The target, the CRISPR-associated endoribonuclease Cas2: MRYRGKRFNEYVVVYDISDNRERLKVDRILKNYGFRVQKSVFECKLNEFLKKKLIAELQALNVKTGFIKIYLLTDIVDAKTLGRPSPSIDDKDAFIV

The starting design, a 92-residue minibinder: GLREFEALAKRMWQALYDDDLETYIREAKRFIALPTDNPEVLRMVAESRKALAQGQAVLSGAISDPEAIDEAYGNARYLAGKTIHGLRKLRQ

Predicted structure:
Amino acid sequence: MRYRGKRFNEYVVVYDISDNRERLKVDRILKNYGFRVQKSVFECKLNEFLKKKLIAELQALNVKTGFIKIYLLTDIVDAKTLGRPSPSIDDKDAFIV
Amino acid sequence: GLREFEALAKRMWQALYDDDLETYIREAKRFIALPTDNPEVLRMVAESRKALAQGQAVLSGAISDPEAIDEAYGNARYLAGKTIHGLRKLRQ
Repeated sequence: MRYRGKRFNEYVVVYDISDNRERLKVDRILKNYGFRVQKSVFECKLNEFLKKKLIAELQALNVKTGFIKIYLLTDIVDAKTLGRPSPSIDDKDAFIV
Repeated sequence: GLREFEALAKRMWQALYDDDLETYIREAKRFIALPTDNPEVLRMVAESRKALAQGQAVLSGAISDPEAIDEAYGNARYLAGKTIHGLRKLRQ
């Protein structure tokens, strides 16, 4: 199952882009949609409208030095954070950073 | 101040994620009503007025097309996220 009836679903956006200018443009777009959780990883809460909007904005960048992948997180993801605490998508008190 | 604007924007953001349109509308009204002379915050308030109007239209049934409802929710949530980021930048 991709989702469990929620209007908004969780996505992980990962990218591997070697050109610094292209990478910064991707970064600026993704900050409007979610949290950076690692150097090239964002977690984004999106409905279908926002998912389409994000994809269109990323496509318009015409990235030439790498790729971007978008994965749907399901409710059955077993994820653990070790080390310093990071913002959690499931933490109702978390800030968007 | 800016912390109060940020707290309200976070509640607006969470309410939309929780599909709680009534809470979103209530918190957005409070956000818009807070006094400020900061031009960047005034722009955020102006944008939030537009999103609030769409949310009110969804609640009343004036917007009933499922795709238009999804757009209203998505736009409001996107704006709340941008507003939170913008307010945090103003404090730095």

The site on Cas2 combined a loop bearing Arg7 and Phe8, a strand bearing Lys45, and the neighboring Asn47 with helical surfaces around Tyr33, Phe49 and Leu50, and extended to the C-terminal end. The binder met it mainly with helix 4, joined by helix 1 and the loop after it. All structures and outcomes here were computed rather than measured, so every verdict on binding is a prediction from a modeled interface.

Each design was made from the best one so far, called the template.

## Design 1: K10E

K10E was predicted to be neutral, leaving the template unchanged. Neither lysine nor glutamate at this helix 1 position kept a steady contact with Cas2, which may be why reversing the charge mattered little, even though the pose shifted.

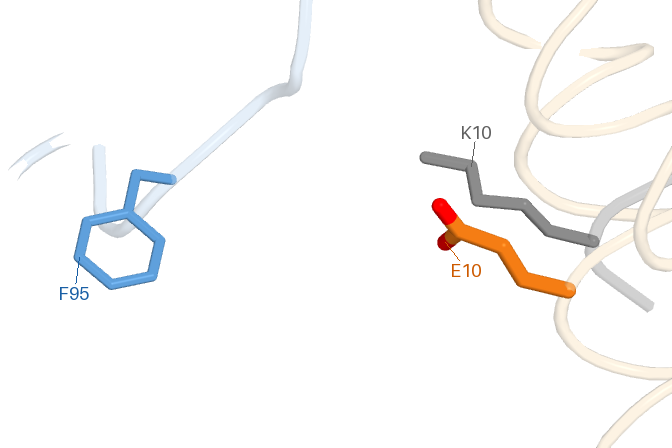
K10E near target Phe95, with the old side chain in gray, the new one in orange and the target in blue. Dashes in these pictures mark polar contacts in a single prediction; the text follows the consensus of the predictions, so the two can differ.

## Design 2: Y78H

Y78H ranked worse and was dropped. Tyr78, on helix 4, had nestled against the target's Asn32, Tyr33, Leu50 and Lys53. Histidine is smaller and more polar, perhaps a poor match for that partly hydrophobic patch, but the variant could not be placed reliably.

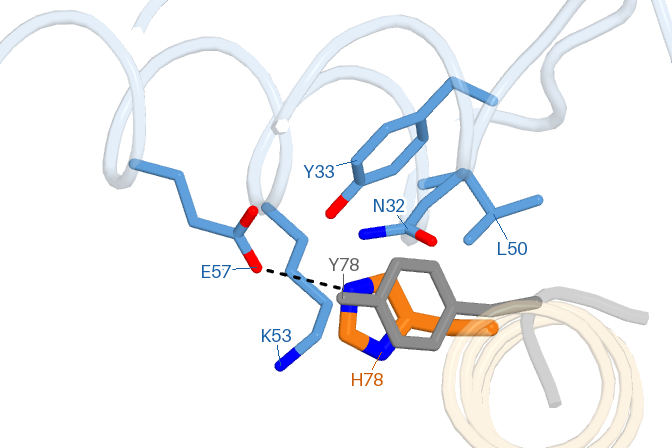
Y78H with target Asn32, Tyr33, Leu50 and Lys53.

## Design 3: D70K

The predicted effect of D70K was strongly negative. Asp70, also on helix 4, had hydrogen-bonded to the target's Asn47 and the backbone of Phe49. A lysine side chain cannot accept hydrogen bonds as aspartate does, a plausible cause, although its own contacts were uncertain.

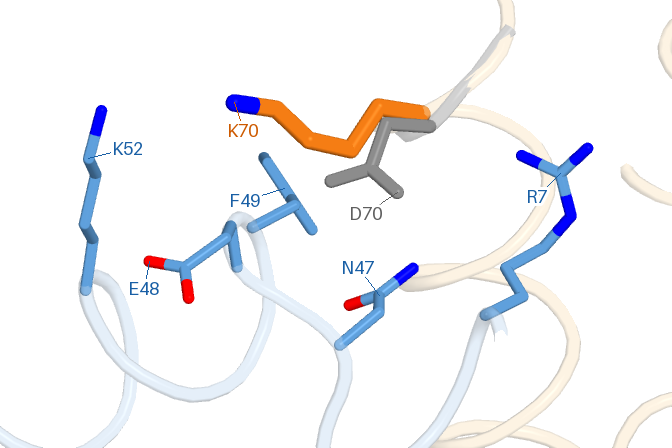
D70K laid onto the template's pose, with target Arg7, Asn47, Glu48 and Phe49.

## Design 4: D70R and G74P

Together, D70R and G74P were predicted to be very harmful, and no trustworthy pose emerged. Arginine removed the same carboxylate, while proline replaced a glycine that grazed the target's Phe8, Asn47, Phe49 and Leu50. Proline could crowd that spot or distort helix 4, but the two effects could not be separated.

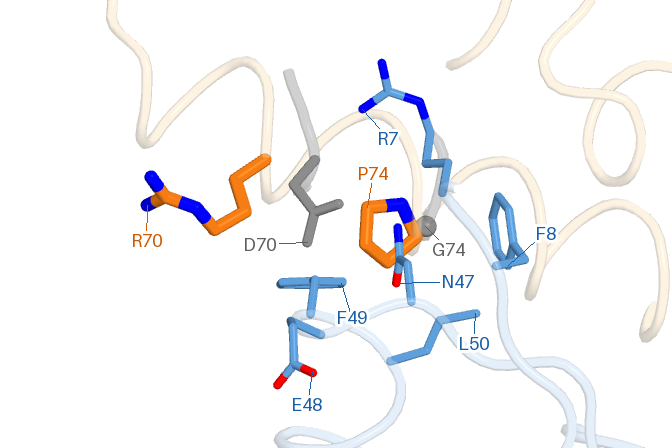
D70R and G74P laid onto the template's pose, with target Phe8, Asn47, Phe49 and Leu50.

## Design 5: Y78K

Y78K was predicted to diminish binding. It traded the aromatic ring beside the target's Tyr33 and Leu50 for a flexible, charged chain. The new arrangement was uncertain, but alongside the histidine result, it suggested that this patch preferred a more hydrophobic partner.

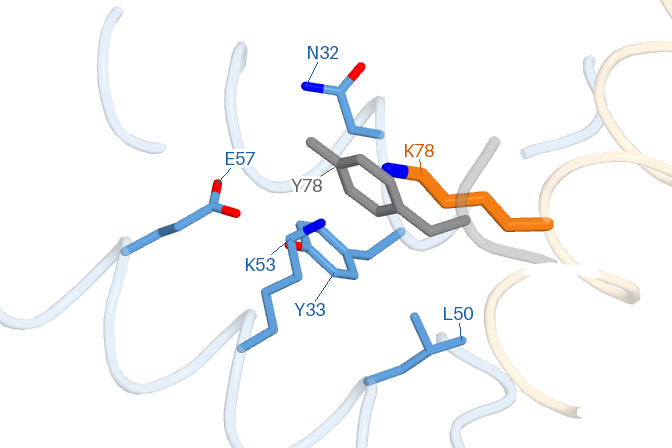
Y78K with target Asn32, Tyr33, Leu50 and Lys53.

## Design 6: Y73S and R77N

The helix 4 pair Y73S and R77N was predicted to be harmless, and the template stayed. Ser73 kept tyrosine's contact with target Phe8 but lost Arg7. Arg77 had touched target Phe8 and Lys45 and hydrogen-bonded to the latter's backbone, whereas Asn77 leaned on target Leu50.

As the pose moved, binder Asp19 lost its salt bridge to target Arg7, and binder Ile69 settled against that arginine. New contacts may have offset the losses.

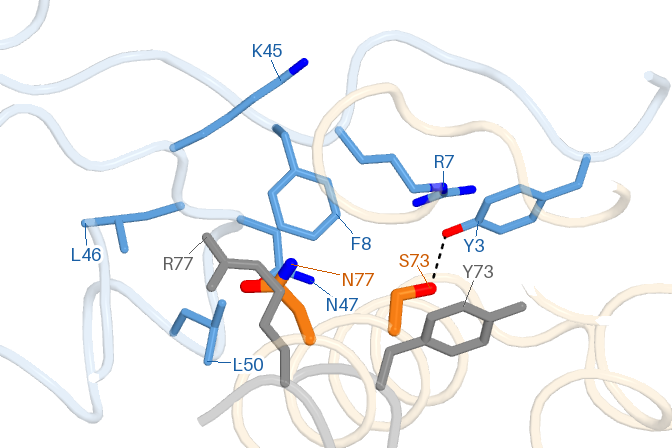
Y73S and R77N with target Arg7, Phe8, Lys45 and Leu50.

## Design 7: W13Q and Y17F

W13Q and Y17F, both on helix 1, were predicted to boost binding greatly, and this design became the template. Trp13 had rested against target Lys45, while Gln13 made no lasting contact. Phe17 kept its ring against target Phe8 and Lys45 but, lacking a hydroxyl, lost the hydrogen bond to target Glu10.

The binder also shifted. Its Arg77 stopped packing against target Lys45 and reached Leu50 and the backbone of Tyr33. Trimming helix 1 may have let helix 4 sit better, though neither substitution could be credited alone.

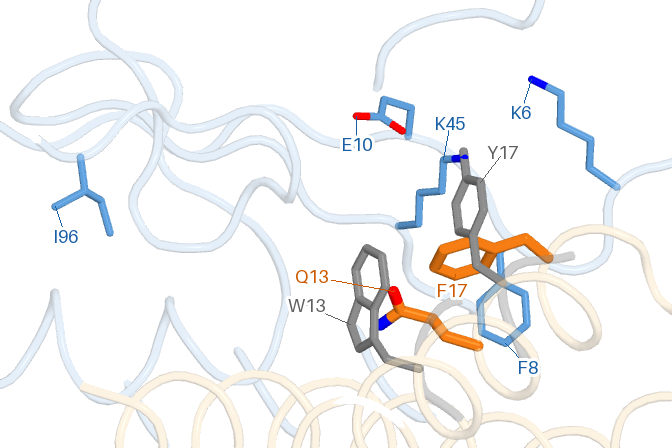
W13Q and Y17F with target Phe8, Glu10 and Lys45.

## Design 8: D70R and Y78V

Combining D70R with Y78V ranked far worse. It removed both the carboxylate beside target Asn47 and the ring against target Tyr33 and Leu50. With two changes and no dependable pose, valine's share of the damage was unknown.

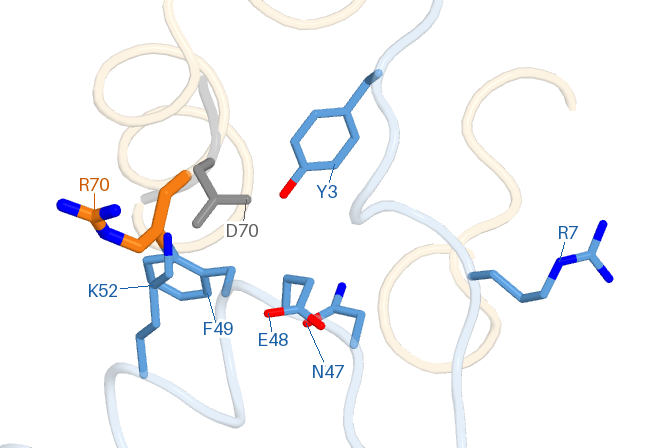
The D70R substitution with target Arg7, Asn47, Glu48 and Phe49.

## Design 9: R3D

R3D made no appreciable difference to predicted binding and was not kept. Neither side chain engaged Cas2 from this spot early in helix 1, so its charge probably had little to act on.

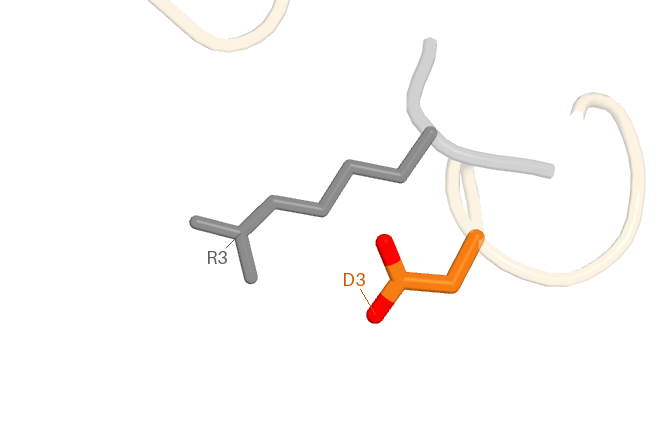
R3D, with no target residue close enough to draw.

## Design 10: H85R

H85R was predicted to be beneficial and joined the template. His85, on helix 4, had only brushed target Lys31, and Arg85 brushed both Lys31 and Asn32. Arginine offers longer reach and more hydrogen-bond donors, but such faint contacts did not clearly explain the gain.

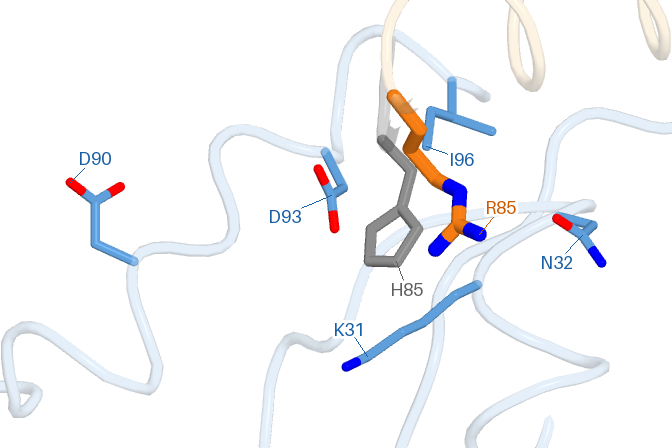
H85R with target Lys31, Asn32, Asp90 and Asp93.

## Design 11: I84Y and R88Q

I84Y with R88Q was predicted to be highly deleterious. On helix 4, Arg88 had lightly touched the target's Lys92 and Asp93, while Gln88 had no stable contact, and neither did either residue at position 84.

The cost may have been indirect: the pose shifted, separating binder Phe17 from target Phe8 and breaking the hydrogen bond from binder Arg77 to target Tyr33. Either substitution could have been responsible.

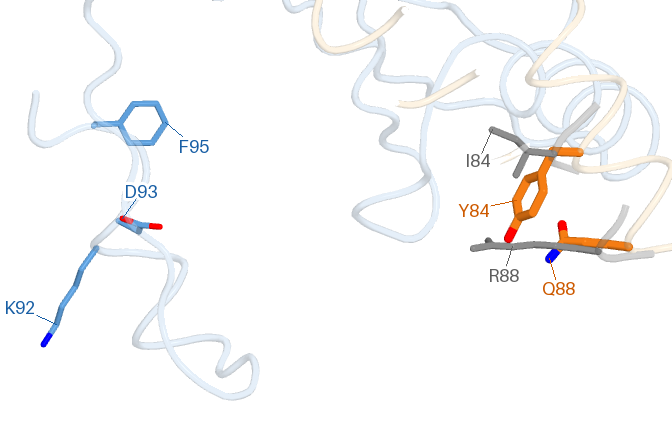
I84Y and R88Q with target Lys92, Asp93 and Phe95.

## Design 12: R77A

The predicted effect of R77A was positive, and it was carried forward. Arg77 had lain against the target's Phe8 and Leu50 and hydrogen-bonded to the backbones of Tyr33 and Lys45. In an adjusted pose, alanine kept only the Phe8 contact.

Lost contacts do not explain an improvement. Possibly those hydrogen bonds had not repaid the cost of confining a long, charged side chain near target Lys45.

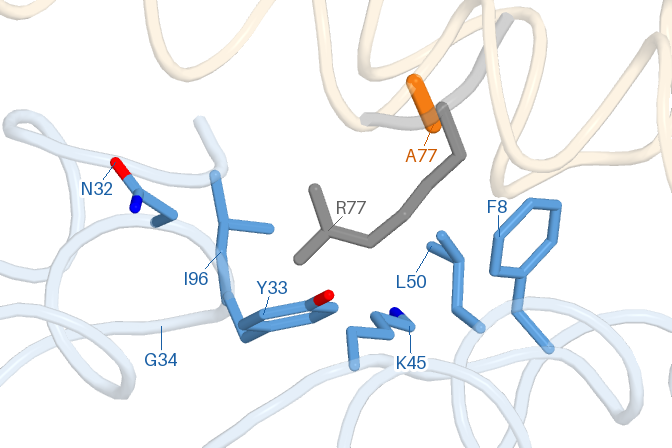
R77A with target Phe8, Tyr33, Lys45 and Leu50.

## Design 13: D70R

On its own, D70R was predicted to diminish binding sharply. In this template, Asp70 formed a salt bridge with the target's Arg7 and hydrogen bonds with Asn47 and the backbones of Glu48 and Phe49. Arg70 retained only its backbone hydrogen bond to Asn47 and touched target Gly5.

The binder moved, its Tyr73 left target Arg7, and its Asp19 switched from Arg7 to target Lys6. A short, negative side chain seemed to anchor this whole corner.

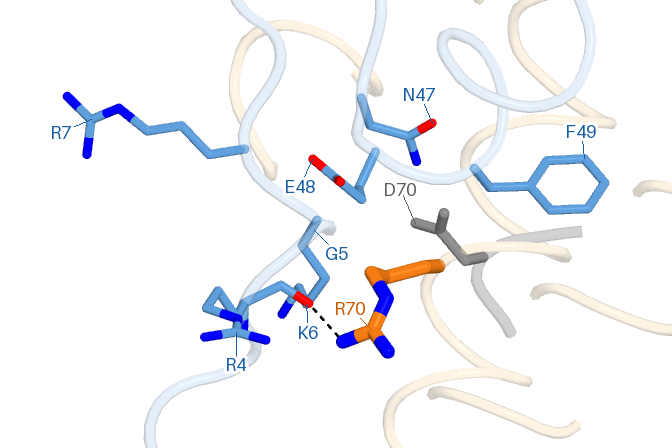
D70R with target Gly5, Lys6, Arg7 and Asn47.

## Design 14: F17W

F17W ranked level with the template and was not adopted. Tryptophan met target Phe8 and Lys45 as phenylalanine had, suggesting room for a larger ring but no reward for it.

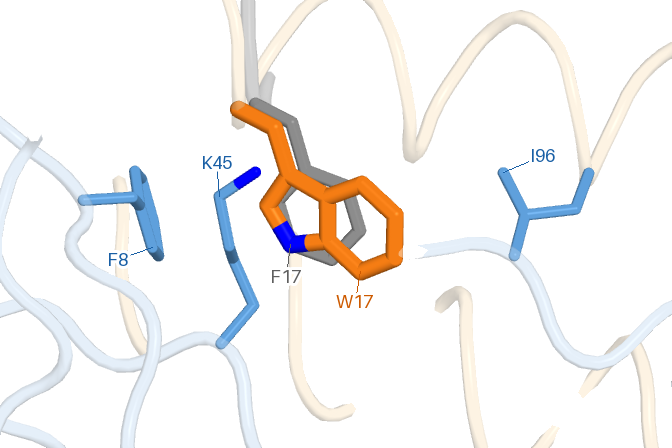
F17W with target Phe8, Lys45 and Ile96.

## Design 15: A77E and R85K

A77E and R85K were jointly predicted to be neutral, so the template stood. Despite a shift in pose, Glu77 touched target Phe8 as alanine had. Arg85 by now hydrogen-bonded to the target's Asn32 and the backbone of Lys31, and Lys85 kept only the latter. Unless the changes offset each other, position 77 did not have to be tiny.

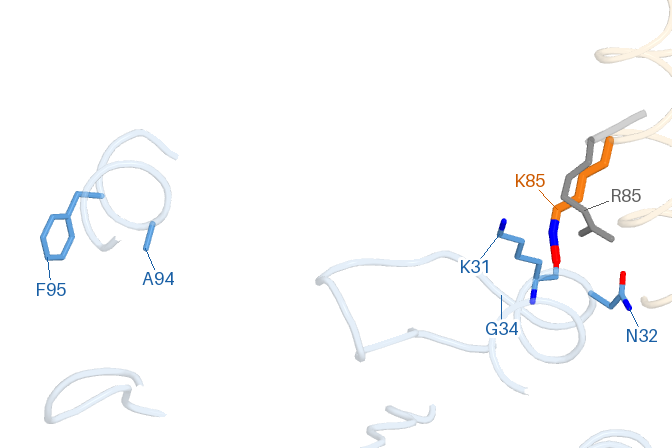
The R85K substitution with target Lys31 and Asn32.

## Design 16: Y78L

Y78L was predicted to be harmless, though it was not retained. Leucine gave up target Asn32 but stayed against Tyr33 and Leu50. Compared with histidine and lysine on the earlier template, this suggested that hydrophobic packing mattered more here than aromaticity.

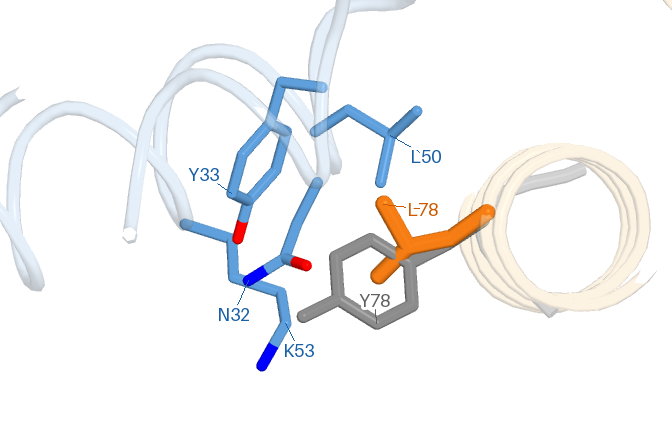
Y78L with target Asn32, Tyr33, Leu50 and Lys53.

## Design 17: L8I

The predicted effect of L8I was negligible, and the template was unchanged. It exchanged similar hydrophobic side chains on helix 1, neither in sustained contact with Cas2.

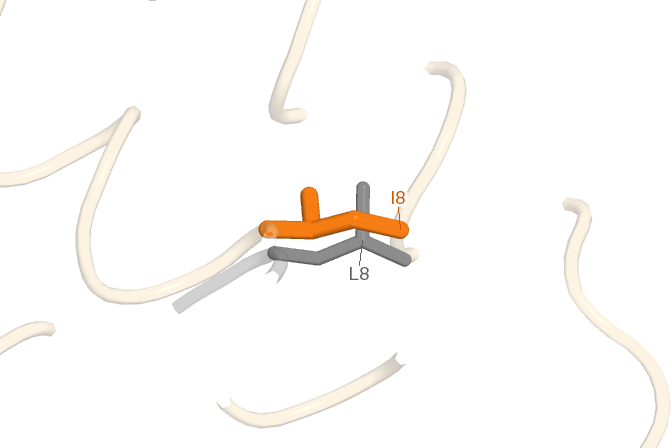
L8I, with no target residue near enough to appear.

## What Cas2 wants from a binder

The best design was Design 12, carrying W13Q, Y17F, R77A and H85R. It ranked far better than the start, and its interface was predicted with confidence.

Its sequence: GLREFEALAKRMQQALFDDDLETYIREAKRFIALPTDNPEVLRMVAESRKALAQGQAVLSGAISDPEAIDEAYGNAAYLAGKTIRGLRKLRQ

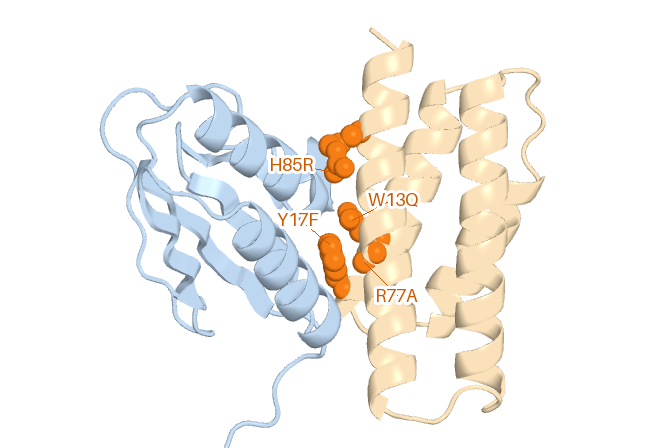
The whole final complex, with Cas2 in pale blue, the binder in pale orange and side chains that differ from the start as orange spheres.

Above all, the predictions favored aspartate at binder position 70, facing the target's Arg7, Asn47 and the backbone just beyond. They also favored a sizable hydrophobic residue at 78, tyrosine or leucine, against target Tyr33 and Leu50. Phenylalanine or tryptophan at 17, with glutamine at 13, suited target Phe8 and Lys45.

At binder position 77, alanine was preferred to arginine despite making fewer contacts. At 85, arginine was preferred to histidine beside target Lys31 and Asn32. The final model also linked binder Asp19 to target Arg7, and binder Lys10 and Arg88 to target Asp93, though the value of those salt bridges was never isolated in that design.

The predictions argued against a positive charge at binder position 70, histidine or lysine at 78, and the pairing of I84Y with R88Q.